# Minibinder mutations against Fulvivirga shikimate kinase

The target is shikimate kinase from Fulvivirga.

Target sequence: MALFNRKIVLIGMPGSGKTTVGRQLAQEMNLAFIDMDEEIVKREGRSIAEIFSADGEDYFREVENKVLQAILGGSEHCIVATGGGAPCFFDSMEVINKNGISVFIDETVEELVVRMGRGEVSKRPKLYSEKQNVNELLEELFQKRKPFYNQAGLRWSSEEGLQRLIEKIKKAD

Starting binder: MKVSEAFRELQRFIKEEGDEESKKAFAEALAKLKDLDQVYIFAELFRRFREESDGSPSELFRNSDFQKFRKLIQ

A model of the two together, with the target as the first chain:
């Protein structure tokens, strides 16, 4: 049986480039691209901020789970970019790994900050350990999520280059 | 206080105390929030800002943590 229903599911922290990498990967592999957060917005007719403000996190996670299930249950071979927290709720990683190839885009908090346009001089970790709430919040989120991200079948970082990612996916297929 | 309540308080703070520049900056930031993580971080930065000061909306958006967050949501 051909692998026509397999999905390539990108997971990782906010700012790791899931959408950007996902679009590029879809173009190179001639596959459809789905951004889960865009699908949630389309389904709800409201922005993520509006959903969160009005109905809270529990409601958002239930909608997110329904969207994930619908995408993974479809017949289309596609690239899916997930929200950063999506792997961490319900049985999401189990369902993802059953229905597709999961890829953890593994960027450190330091690398995420560097990619935000800070110069190469500011890449030093000790200089970034200064008291900064954004860095602390990102590190807290990452530490809570790391056990879920580590369940991905593949790991990749942008330093490896897109062709290396394609090679890893083809080997796992 | 729940993070969703903090986010609603941020919206009220901007609406009631913001000058036109701050309201514009908030609206631009809202338009770029594409996932729950970005909403959560925005709300937590506001909560910490209010715990640390009685600053205005314009001071919030000039705060270095908010400037870094805005780069993150680019």
């Amino acid at each position: 049986m051909a692998l026509f229903n397999r999905k390539i599911v990108l997971i990782g922290m906010p700012g790791s480039g899931k959408t950007t990498v996902g679009r590029q990967l879809a173009q190179e592999m001639n596959l459809a691209f789905i951004d889960m957060d865009e699908e949630i917005v389309k389904r709800e007719g409201r922005s993520i901020a509006e959903i969160f403000s009005a109905d809270g996190e529990d409601y958002f996670r239930e909608v997110e789970n329904k969207v994930l299930q619908a995408i993974l249950g479809g017949s289309e071979h596609c690239i899916v970019a997930t929200g950063g927290g999506a792997p961490c709720f319900f049985d999401s990683m189990e369902v993802i790994n059953k229905n597709g190839i999961s890829v953890f885009i593994d960027e450190t908090v330091e690398e995420l900050v560097v990619r935000m346009g800070r110069g190469e001089v500011s890449k030093r970790p000790k200089l970034y350990s200064e008291k900064q709430n954004v860095n602390e919040l990102l590190e807290e989120l990452f530490q809570k999520r790391k056990p879920f991200y580590n369940q991905a079948g593949l790991r990749w970082s942008s330093e490896e280059g897109l062709q290396r990612l394609i090679e890893k996916i083809k080997k796992a297929d | 206080m729940k993070v969703s309540e903090a986010f609603r308080e941020l919206q009220r703070f901007i609406k009631e105390e913001g000058d036109e520049e701050s309201k514009k900056a908030f609206a631009e930031a809202l338009a770029k929030l594409k996932d729950l993580d970005q909403v959560y971080i925005f709300a937590e930065l506001f909560r910490r800002f209010r715990e640390e000061s009685d600053g205005s909306p314009s001071e919030l958006f000039r705060n270095s943590d908010f400037q870094k967050f805005r780069k993150l949501i680019q």

All structures and binding changes are computational predictions, not measurements.

## Trial 1: Phe7Tyr and Leu36Phe

Binder Phe7 rests against target Ala49, Phe52 and Ser53, and binder Leu36 against target Ile48, Phe52 and Phe60. Applied to the starting design, the first incumbent, Phe7Tyr with Leu36Phe is predicted to be binding-neutral and is not kept. Tyr7 loses target Ala49, while Phe36 also reaches target Glu57 and Arg61. Both remain hydrophobic enough to cover target Phe52, which may be what matters.

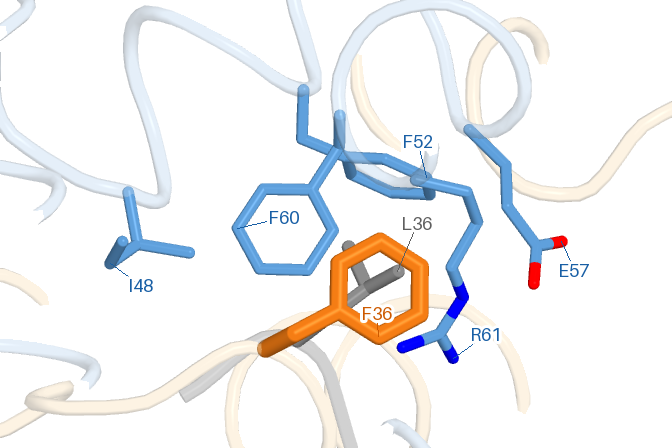
Leu36Phe near target Ile48, Phe52 and Phe60, with the old side chain gray, the new one orange and target residues blue. Here and below, any dashes link polar atoms that lie close in one sampled model; a bond that most other predictions lack is treated as absent in the text.

## Trial 2: Arg8Met and Lys71Arg

Binder Arg8 hydrogen-bonds to the backbone of target Ser53, and binder Lys71 grazes target Met116. Once both are mutated, the binder is expected to grip about as tightly as the incumbent, which stays. Met8 cannot make that bond, and binder Gln11 loses its own to Ser53, so these bonds seem dispensable. Arg71 only brushes target Met116 and Glu120.

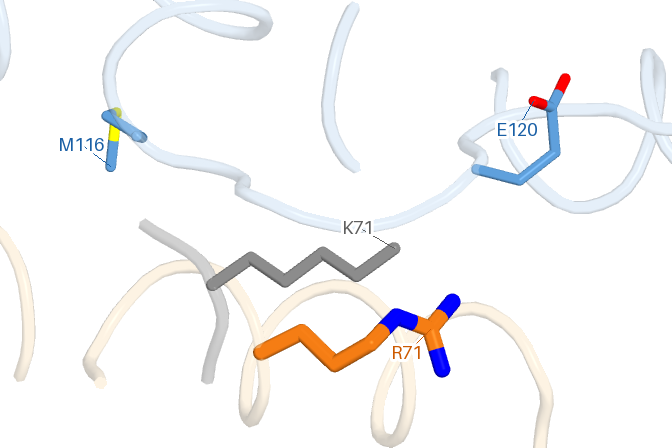
Lys71Arg near target Met116 and Glu120.

## Trial 3: Arg48Tyr and Lys68Gln

Binder Arg48 lies against target Asn133 and Leu137, hydrogen-bonds to Asn133, and forms salt bridges with Glu136 and Glu140. Binder Lys68 skims target Gln132 and Val134. The pair is likely a wash for predicted binding and is dropped. Gln68 remains peripheral. Tyr48 keeps only the packing, suggesting that the salt bridges contribute little.

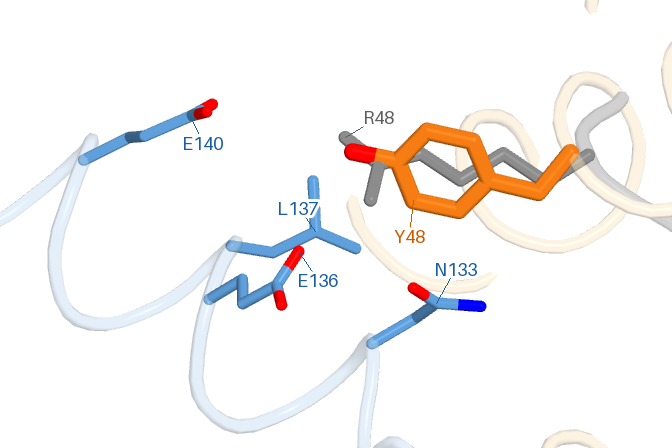
Arg48Tyr near target Asn133, Glu136, Leu137 and Glu140.

## Trial 4: Asp35Ser and Lys68Leu

Binder Asp35 sits in a loop near the like-charged target Asp37, while binder Lys68 makes only glancing contact. Versus the incumbent, the double mutant is predicted to bind better and takes its place. Ser35 removes the charge, Leu68 settles against target Tyr128 and Val134, and binder Glu52 gains a hydrogen bond to target Asn133. Reduced repulsion and added hydrophobic contact are both plausible causes.

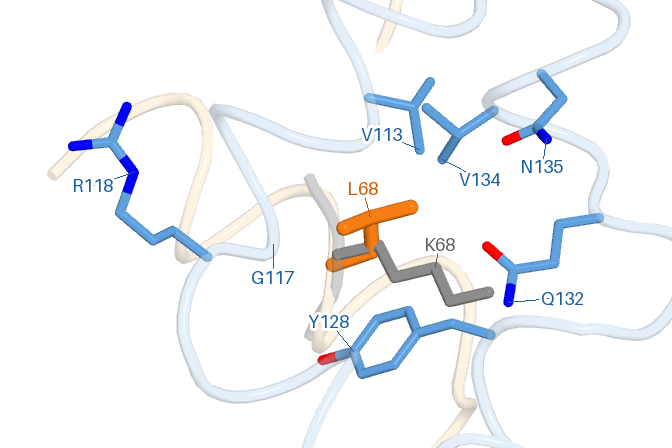
Lys68Leu near target Tyr128, Gln132 and Val134.

## Trial 5: Ser4Ala and Leu72Gln

Binder Ser4 contacts target Phe52, and binder Leu72 contacts target Met116. The modeled complex suggests that these mutations loosen binding, so the incumbent stands. Ala4 and Gln72 keep those partners, and Gln72 adds a hydrogen bond to the Met116 backbone, but binder Leu45 slips off target Leu137. A polar amide may suit the methionine less well than leucine does, although Ala4 could also be responsible.

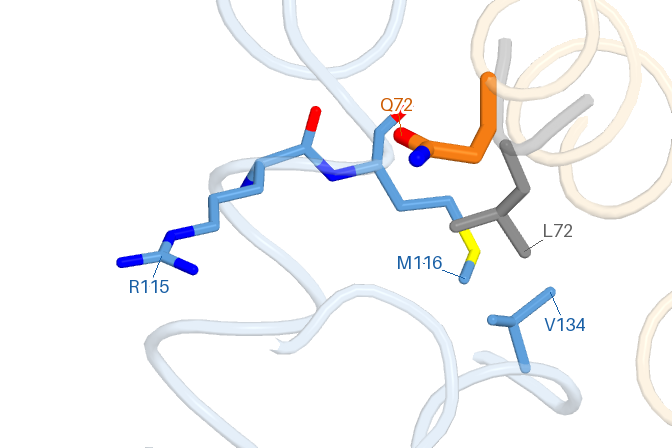
Leu72Gln near target Arg115, Met116 and Val134.

## Trial 6: Ser4Gln and Gln38Phe

Binder Ser4 touches target Phe52, whereas binder Gln38 has no consistent partner. Applied to the incumbent, the pair strongly favors predicted binding and is carried forward. Gln4 hydrogen-bonds to the backbone of target Phe52 and Ser53 and touches Gly56, while Phe38 lies on target Pro14. The longer amide probably reaches backbone groups that serine cannot, and aromatic rings stack well on proline. Their separate contributions are unresolved.

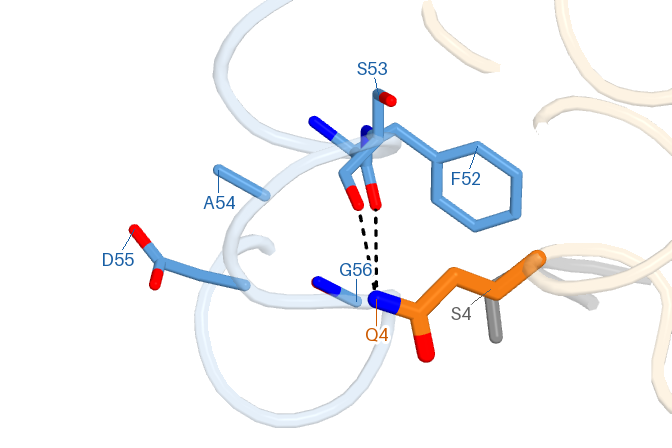
Ser4Gln near target Phe52, Ser53 and Gly56.

## Trial 7: Lys34Ile and Leu36Lys

Binder Lys34 brushes target Asp37 and Ile48, while binder Leu36 now contacts target Ile48, Phe52, Glu57 and Phe60. Once both are mutated, the binder is expected to grip far more loosely than the incumbent, which is retained. Ile34 stays marginal. Lys36 forms a salt bridge with target Glu57 but loses Ile48 and approaches the positive Arg61. A charge in this hydrophobic patch probably costs more than the bridge returns.

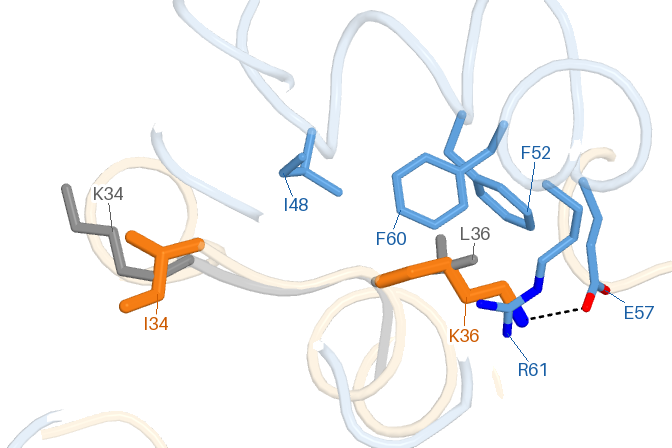
Leu36Lys and Lys34Ile, shown with target Ile48, Phe52, Glu57, Phe60 and Arg61.

## Trial 8: Val3Thr and Tyr40Met

Binder Val3 rests on target Phe52, and binder Tyr40 now only grazes target Leu141. The pair is likely an improvement in predicted binding and joins the incumbent. Thr3 keeps its partner, Met40 contacts target Phe52 and Glu57, and binder Leu72 gains target Leu138. Flexible methionine may complete the packing around Phe52, though it is not tested alone.

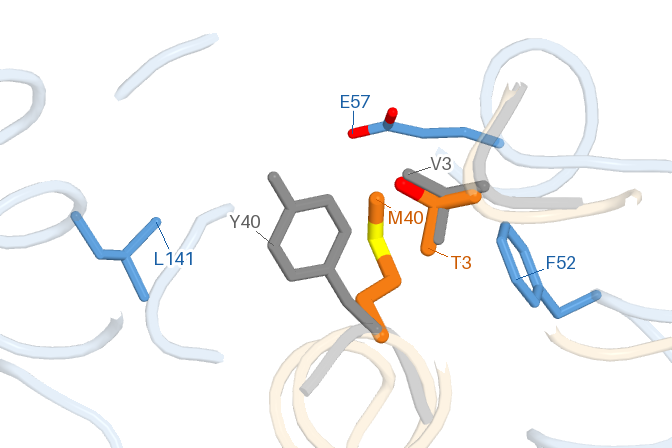
Tyr40Met and Val3Thr, shown with target Phe52, Glu57 and Leu141.

## Trial 9: Val39Pro and Arg48Gln

Binder Val39 fits against target Ile48, Ala49 and Phe52, and binder Arg48 retains its packing and salt bridges around target Leu137. Versus the incumbent, this variant is predicted to bind much worse and is discarded. Pro39 keeps only target Phe52, and Gln48 scarcely reaches target Asn133 or Leu137. Lost packing at either site could explain this, and proline may also strain the binder's third helix.

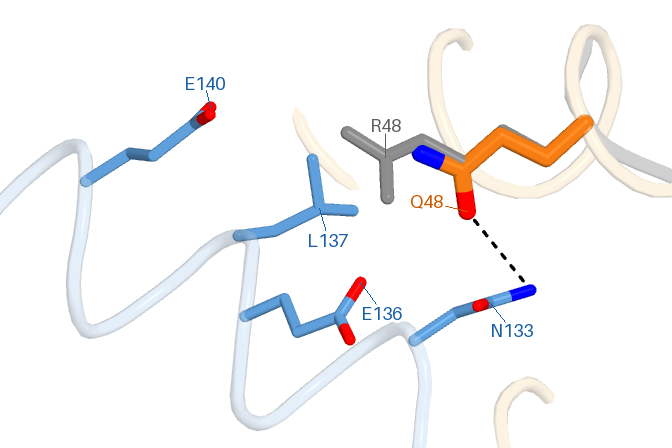
Arg48Gln near target Asn133, Glu136, Leu137 and Glu140.

## Trial 10: Phe7Thr and Asp37Phe

Binder Phe7 covers target Ala49, Phe52 and Ser53. Binder Asp37 touches target Pro14 and forms a salt bridge with Arg145. The modeled complex suggests that the mutations greatly loosen binding, and neither is kept. The binder shifts, with Phe37 contacting target Met13, Pro14, Met116, Leu138 and Leu141, and Thr7 hydrogen-bonding to target Glu57. These gains apparently cannot offset losing the bridge and the hold of binder Thr3 and Gln4 on target Phe52.

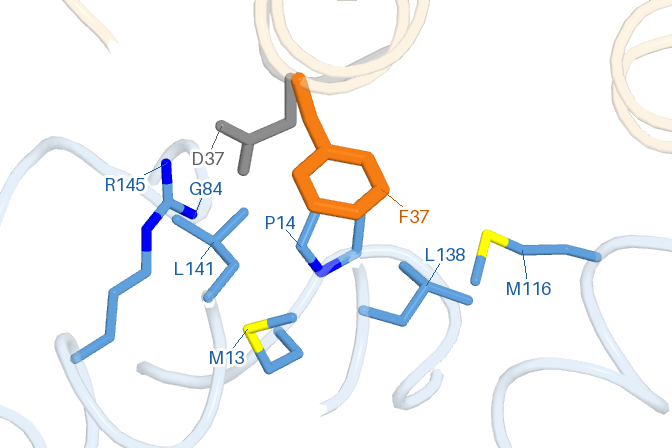
Asp37Phe near target Met13, Pro14, Leu141 and Arg145.

## Trial 11: Val39Leu and Arg48Tyr

Binder Val39 contacts target Ile48, Ala49 and Phe52, while binder Arg48 lies along target Asn133 and Leu137. Applied to the incumbent, the pair disfavors predicted binding and is set aside. Leu39 loses target Phe52, and Tyr48 again keeps its packing without the polar bonds. Because Tyr48 is tolerated in trial 3, a poor fit of the larger leucine is the likelier cause.

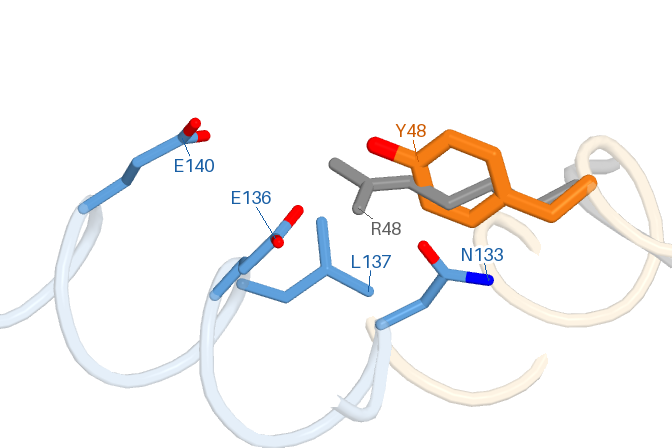
Arg48Tyr beside target Asn133, Glu136, Leu137 and Glu140.

## Trial 12: Leu36Ile and Arg48Lys

Binder Leu36 occupies the patch of target Ile48, Phe52 and Phe60, and binder Arg48 bridges to target Glu136 and Glu140. Once both are mutated, the binder is expected to grip about as tightly as the incumbent, which remains. Ile36 preserves the hydrophobic contacts. Lys48 loses the bridges but still lies against target Asn133 and Leu137, again suggesting that packing matters more than charge pairing here.

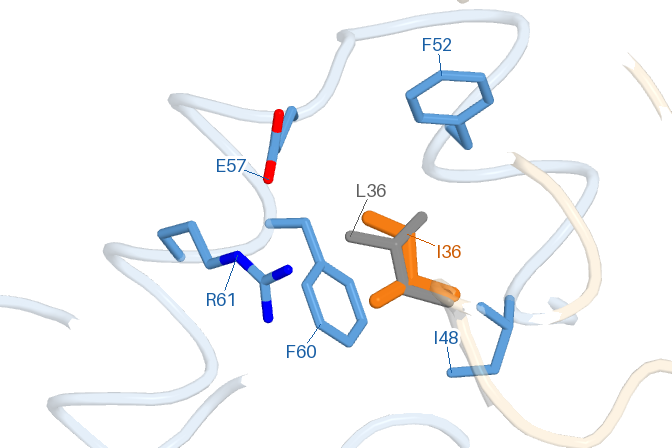
Leu36Ile near target Ile48, Phe52 and Phe60.

## Trial 13: Lys34Ala and Leu45Val

Binder Lys34 skims target Asp37 and Ile48, while binder Leu45 sits against target Asn133, Val134 and Leu137. The pair is likely a wash for predicted binding and is not adopted. Ala34 stays peripheral, and the shorter Val45 only grazes target Val134 and Leu137. The contacts do not explain why this lost packing costs so little.

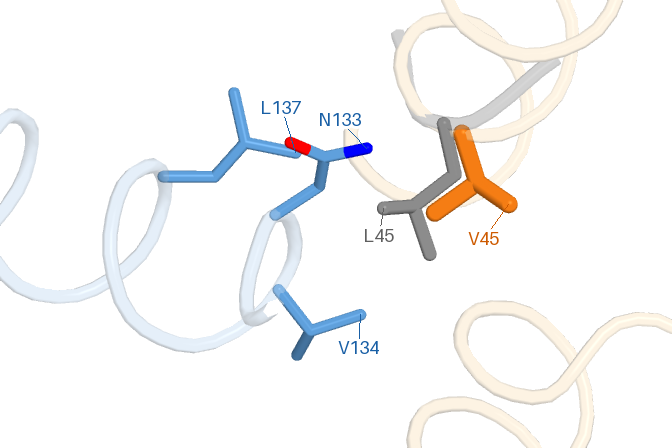
Leu45Val near target Asn133, Val134 and Leu137.

## Trial 14: Leu36Tyr and Arg48Asn

Binder Leu36 contacts target Ile48, Phe52 and Phe60, and binder Arg48 spans target Asn133 and Leu137. Versus the incumbent, the variant is predicted to bind far worse and is dropped. Tyr36 extends to target Glu57 and Arg61, binder Met40 leaves target Phe52, and Asn48 loses target Leu137. Since Phe36 is tolerated in trial 1, before Met40 is present, the added hydroxyl or crowding of Met40 may be at fault, as may the short asparagine.

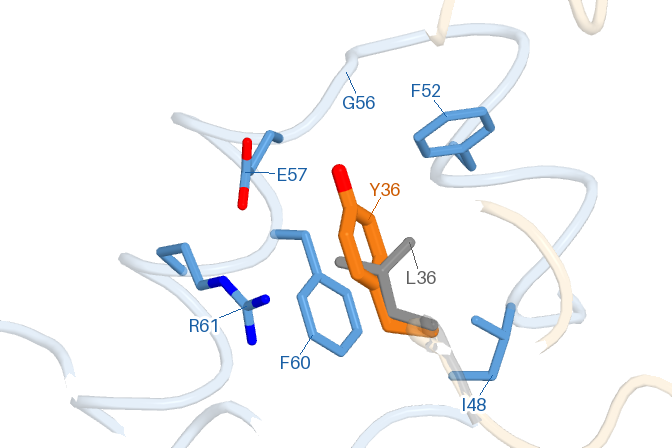
Leu36Tyr near target Phe52, Glu57, Phe60 and Arg61.

## Trial 15: Phe38Asp and Glu52Lys

Binder Phe38 lies on target Pro14, and binder Glu52 hydrogen-bonds to target Asn133. The modeled complex suggests that these mutations loosen binding, leaving the incumbent in place. Asp38 finds no lasting partner, and Lys52 merely brushes target Asn133. Either loss could account for the result, which is consistent with a useful ring at position 38.

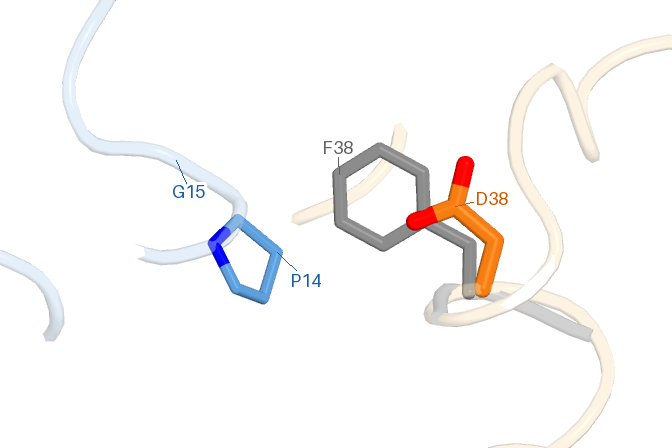
Phe38Asp near target Pro14 and Gly15.

## Trial 16: Phe7Asn and Leu30Met

Binder Phe7 spans target Ala49, Phe52 and Ser53, while binder Leu30 grazes Ala49. Applied to the incumbent, the pair disfavors predicted binding and is not retained. Met30 remains marginal, Asn7 keeps only target Phe52, and binder Val39 loses target Ile48. As with threonine, a small polar side chain probably covers too little of this surface.

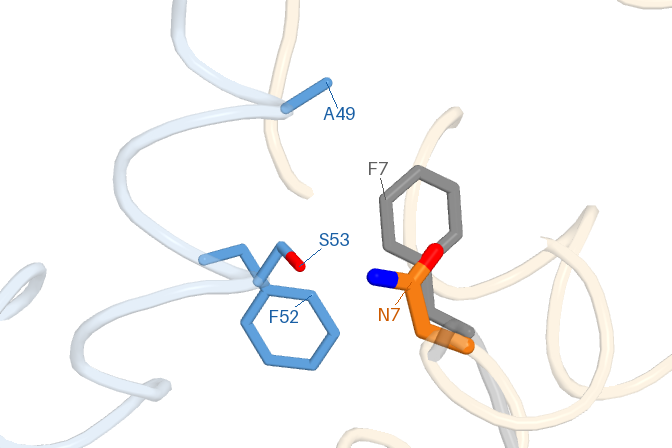
Phe7Asn near target Ala49, Phe52 and Ser53.

## Trial 17: Arg8Gln and Leu68Met

Binder Arg8 hydrogen-bonds to the backbone of target Ser53 and Ala54, and binder Leu68 contacts target Tyr128 and Gln132. Once both are mutated, the expected grip is about as tight as the incumbent's, so nothing changes. Gln8 keeps the Ser53 bond, and Met68 trades target Gln132 for Met116 while holding Tyr128. Either hydrophobic side chain seems adequate at position 68.

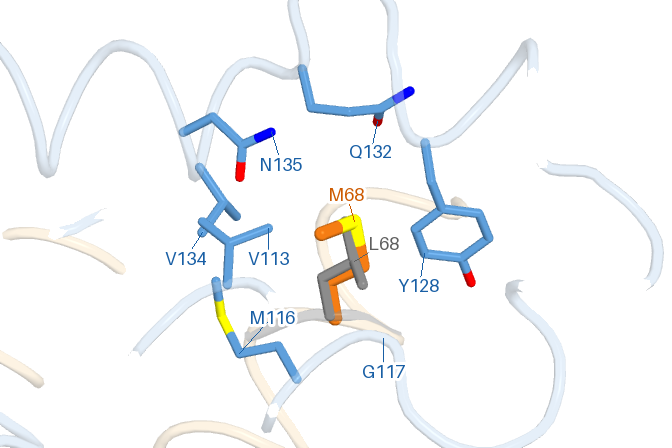
Leu68Met near target Met116, Tyr128 and Gln132.

## Trial 18: Val39Pro and Leu68Lys

Binder Val39 meets target Ile48, Ala49 and Phe52, and binder Leu68 meets target Tyr128 and Gln132. The pair is likely a major setback for predicted binding and is discarded. Pro39 again keeps only target Phe52. Lys68 touches target Met116 and Val134 and hydrogen-bonds to Gln132, but leaves Tyr128. Proline, shared with trial 9, is a probable cause, though lysine may contribute.

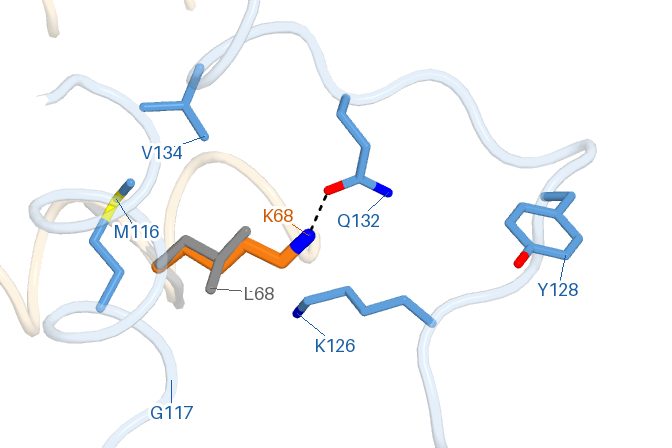
Leu68Lys near target Met116, Tyr128, Gln132 and Val134.

## Final design

The best design is the incumbent from trial 8, carrying Val3Thr, Ser4Gln, Asp35Ser, Gln38Phe, Tyr40Met and Lys68Leu. Its interface is modeled with confidence, and it is predicted to bind far better than the starting binder.

Final sequence: MKTQEAFRELQRFIKEEGDEESKKAFAEALAKLKSLDFVMIFAELFRRFREESDGSPSELFRNSDFQLFRKLIQ

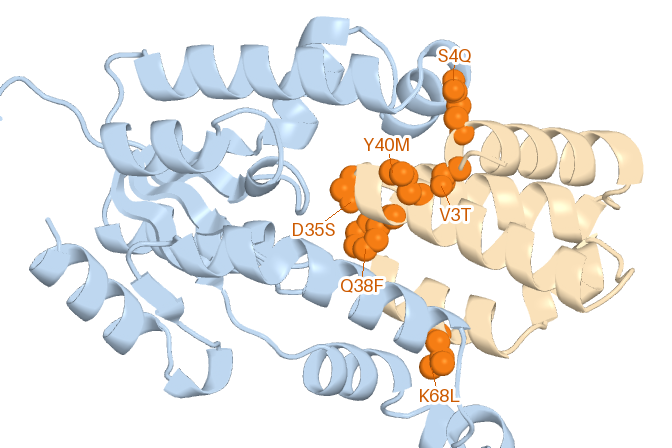
The final complex, with the target pale blue, the binder pale orange and side chains that differ from the start as orange spheres.

## What the predictions favor

Because mutations come in pairs, preferences at single positions are inferences. The predictions chiefly favor close packing around target Ile48, Ala49, Phe52 and Phe60. On the binder, this means an aromatic ring at 7, leucine, isoleucine or phenylalanine at 36, valine at 39 and methionine at 40. Glutamine at 4 adds hydrogen bonds to the neighboring target backbone. Near target Pro14, they favor binder Phe38 alongside Asp37, which pairs with target Arg145.

Elsewhere, binder position 48 appears to need enough length to rest on target Leu137, as arginine, lysine and tyrosine do, while its salt bridges seem optional. The predictions also favor leucine or methionine at binder position 68 against target Tyr128, leucine at 72 against target Met116, and an uncharged residue at 35 near target Asp37.

The binder substitutions to avoid, on this evidence, are proline or leucine at 39, lysine or tyrosine at 36, small polar residues at 7, and short amides at 48. A new salt bridge or hydrogen bond does not reliably make up for lost hydrophobic packing.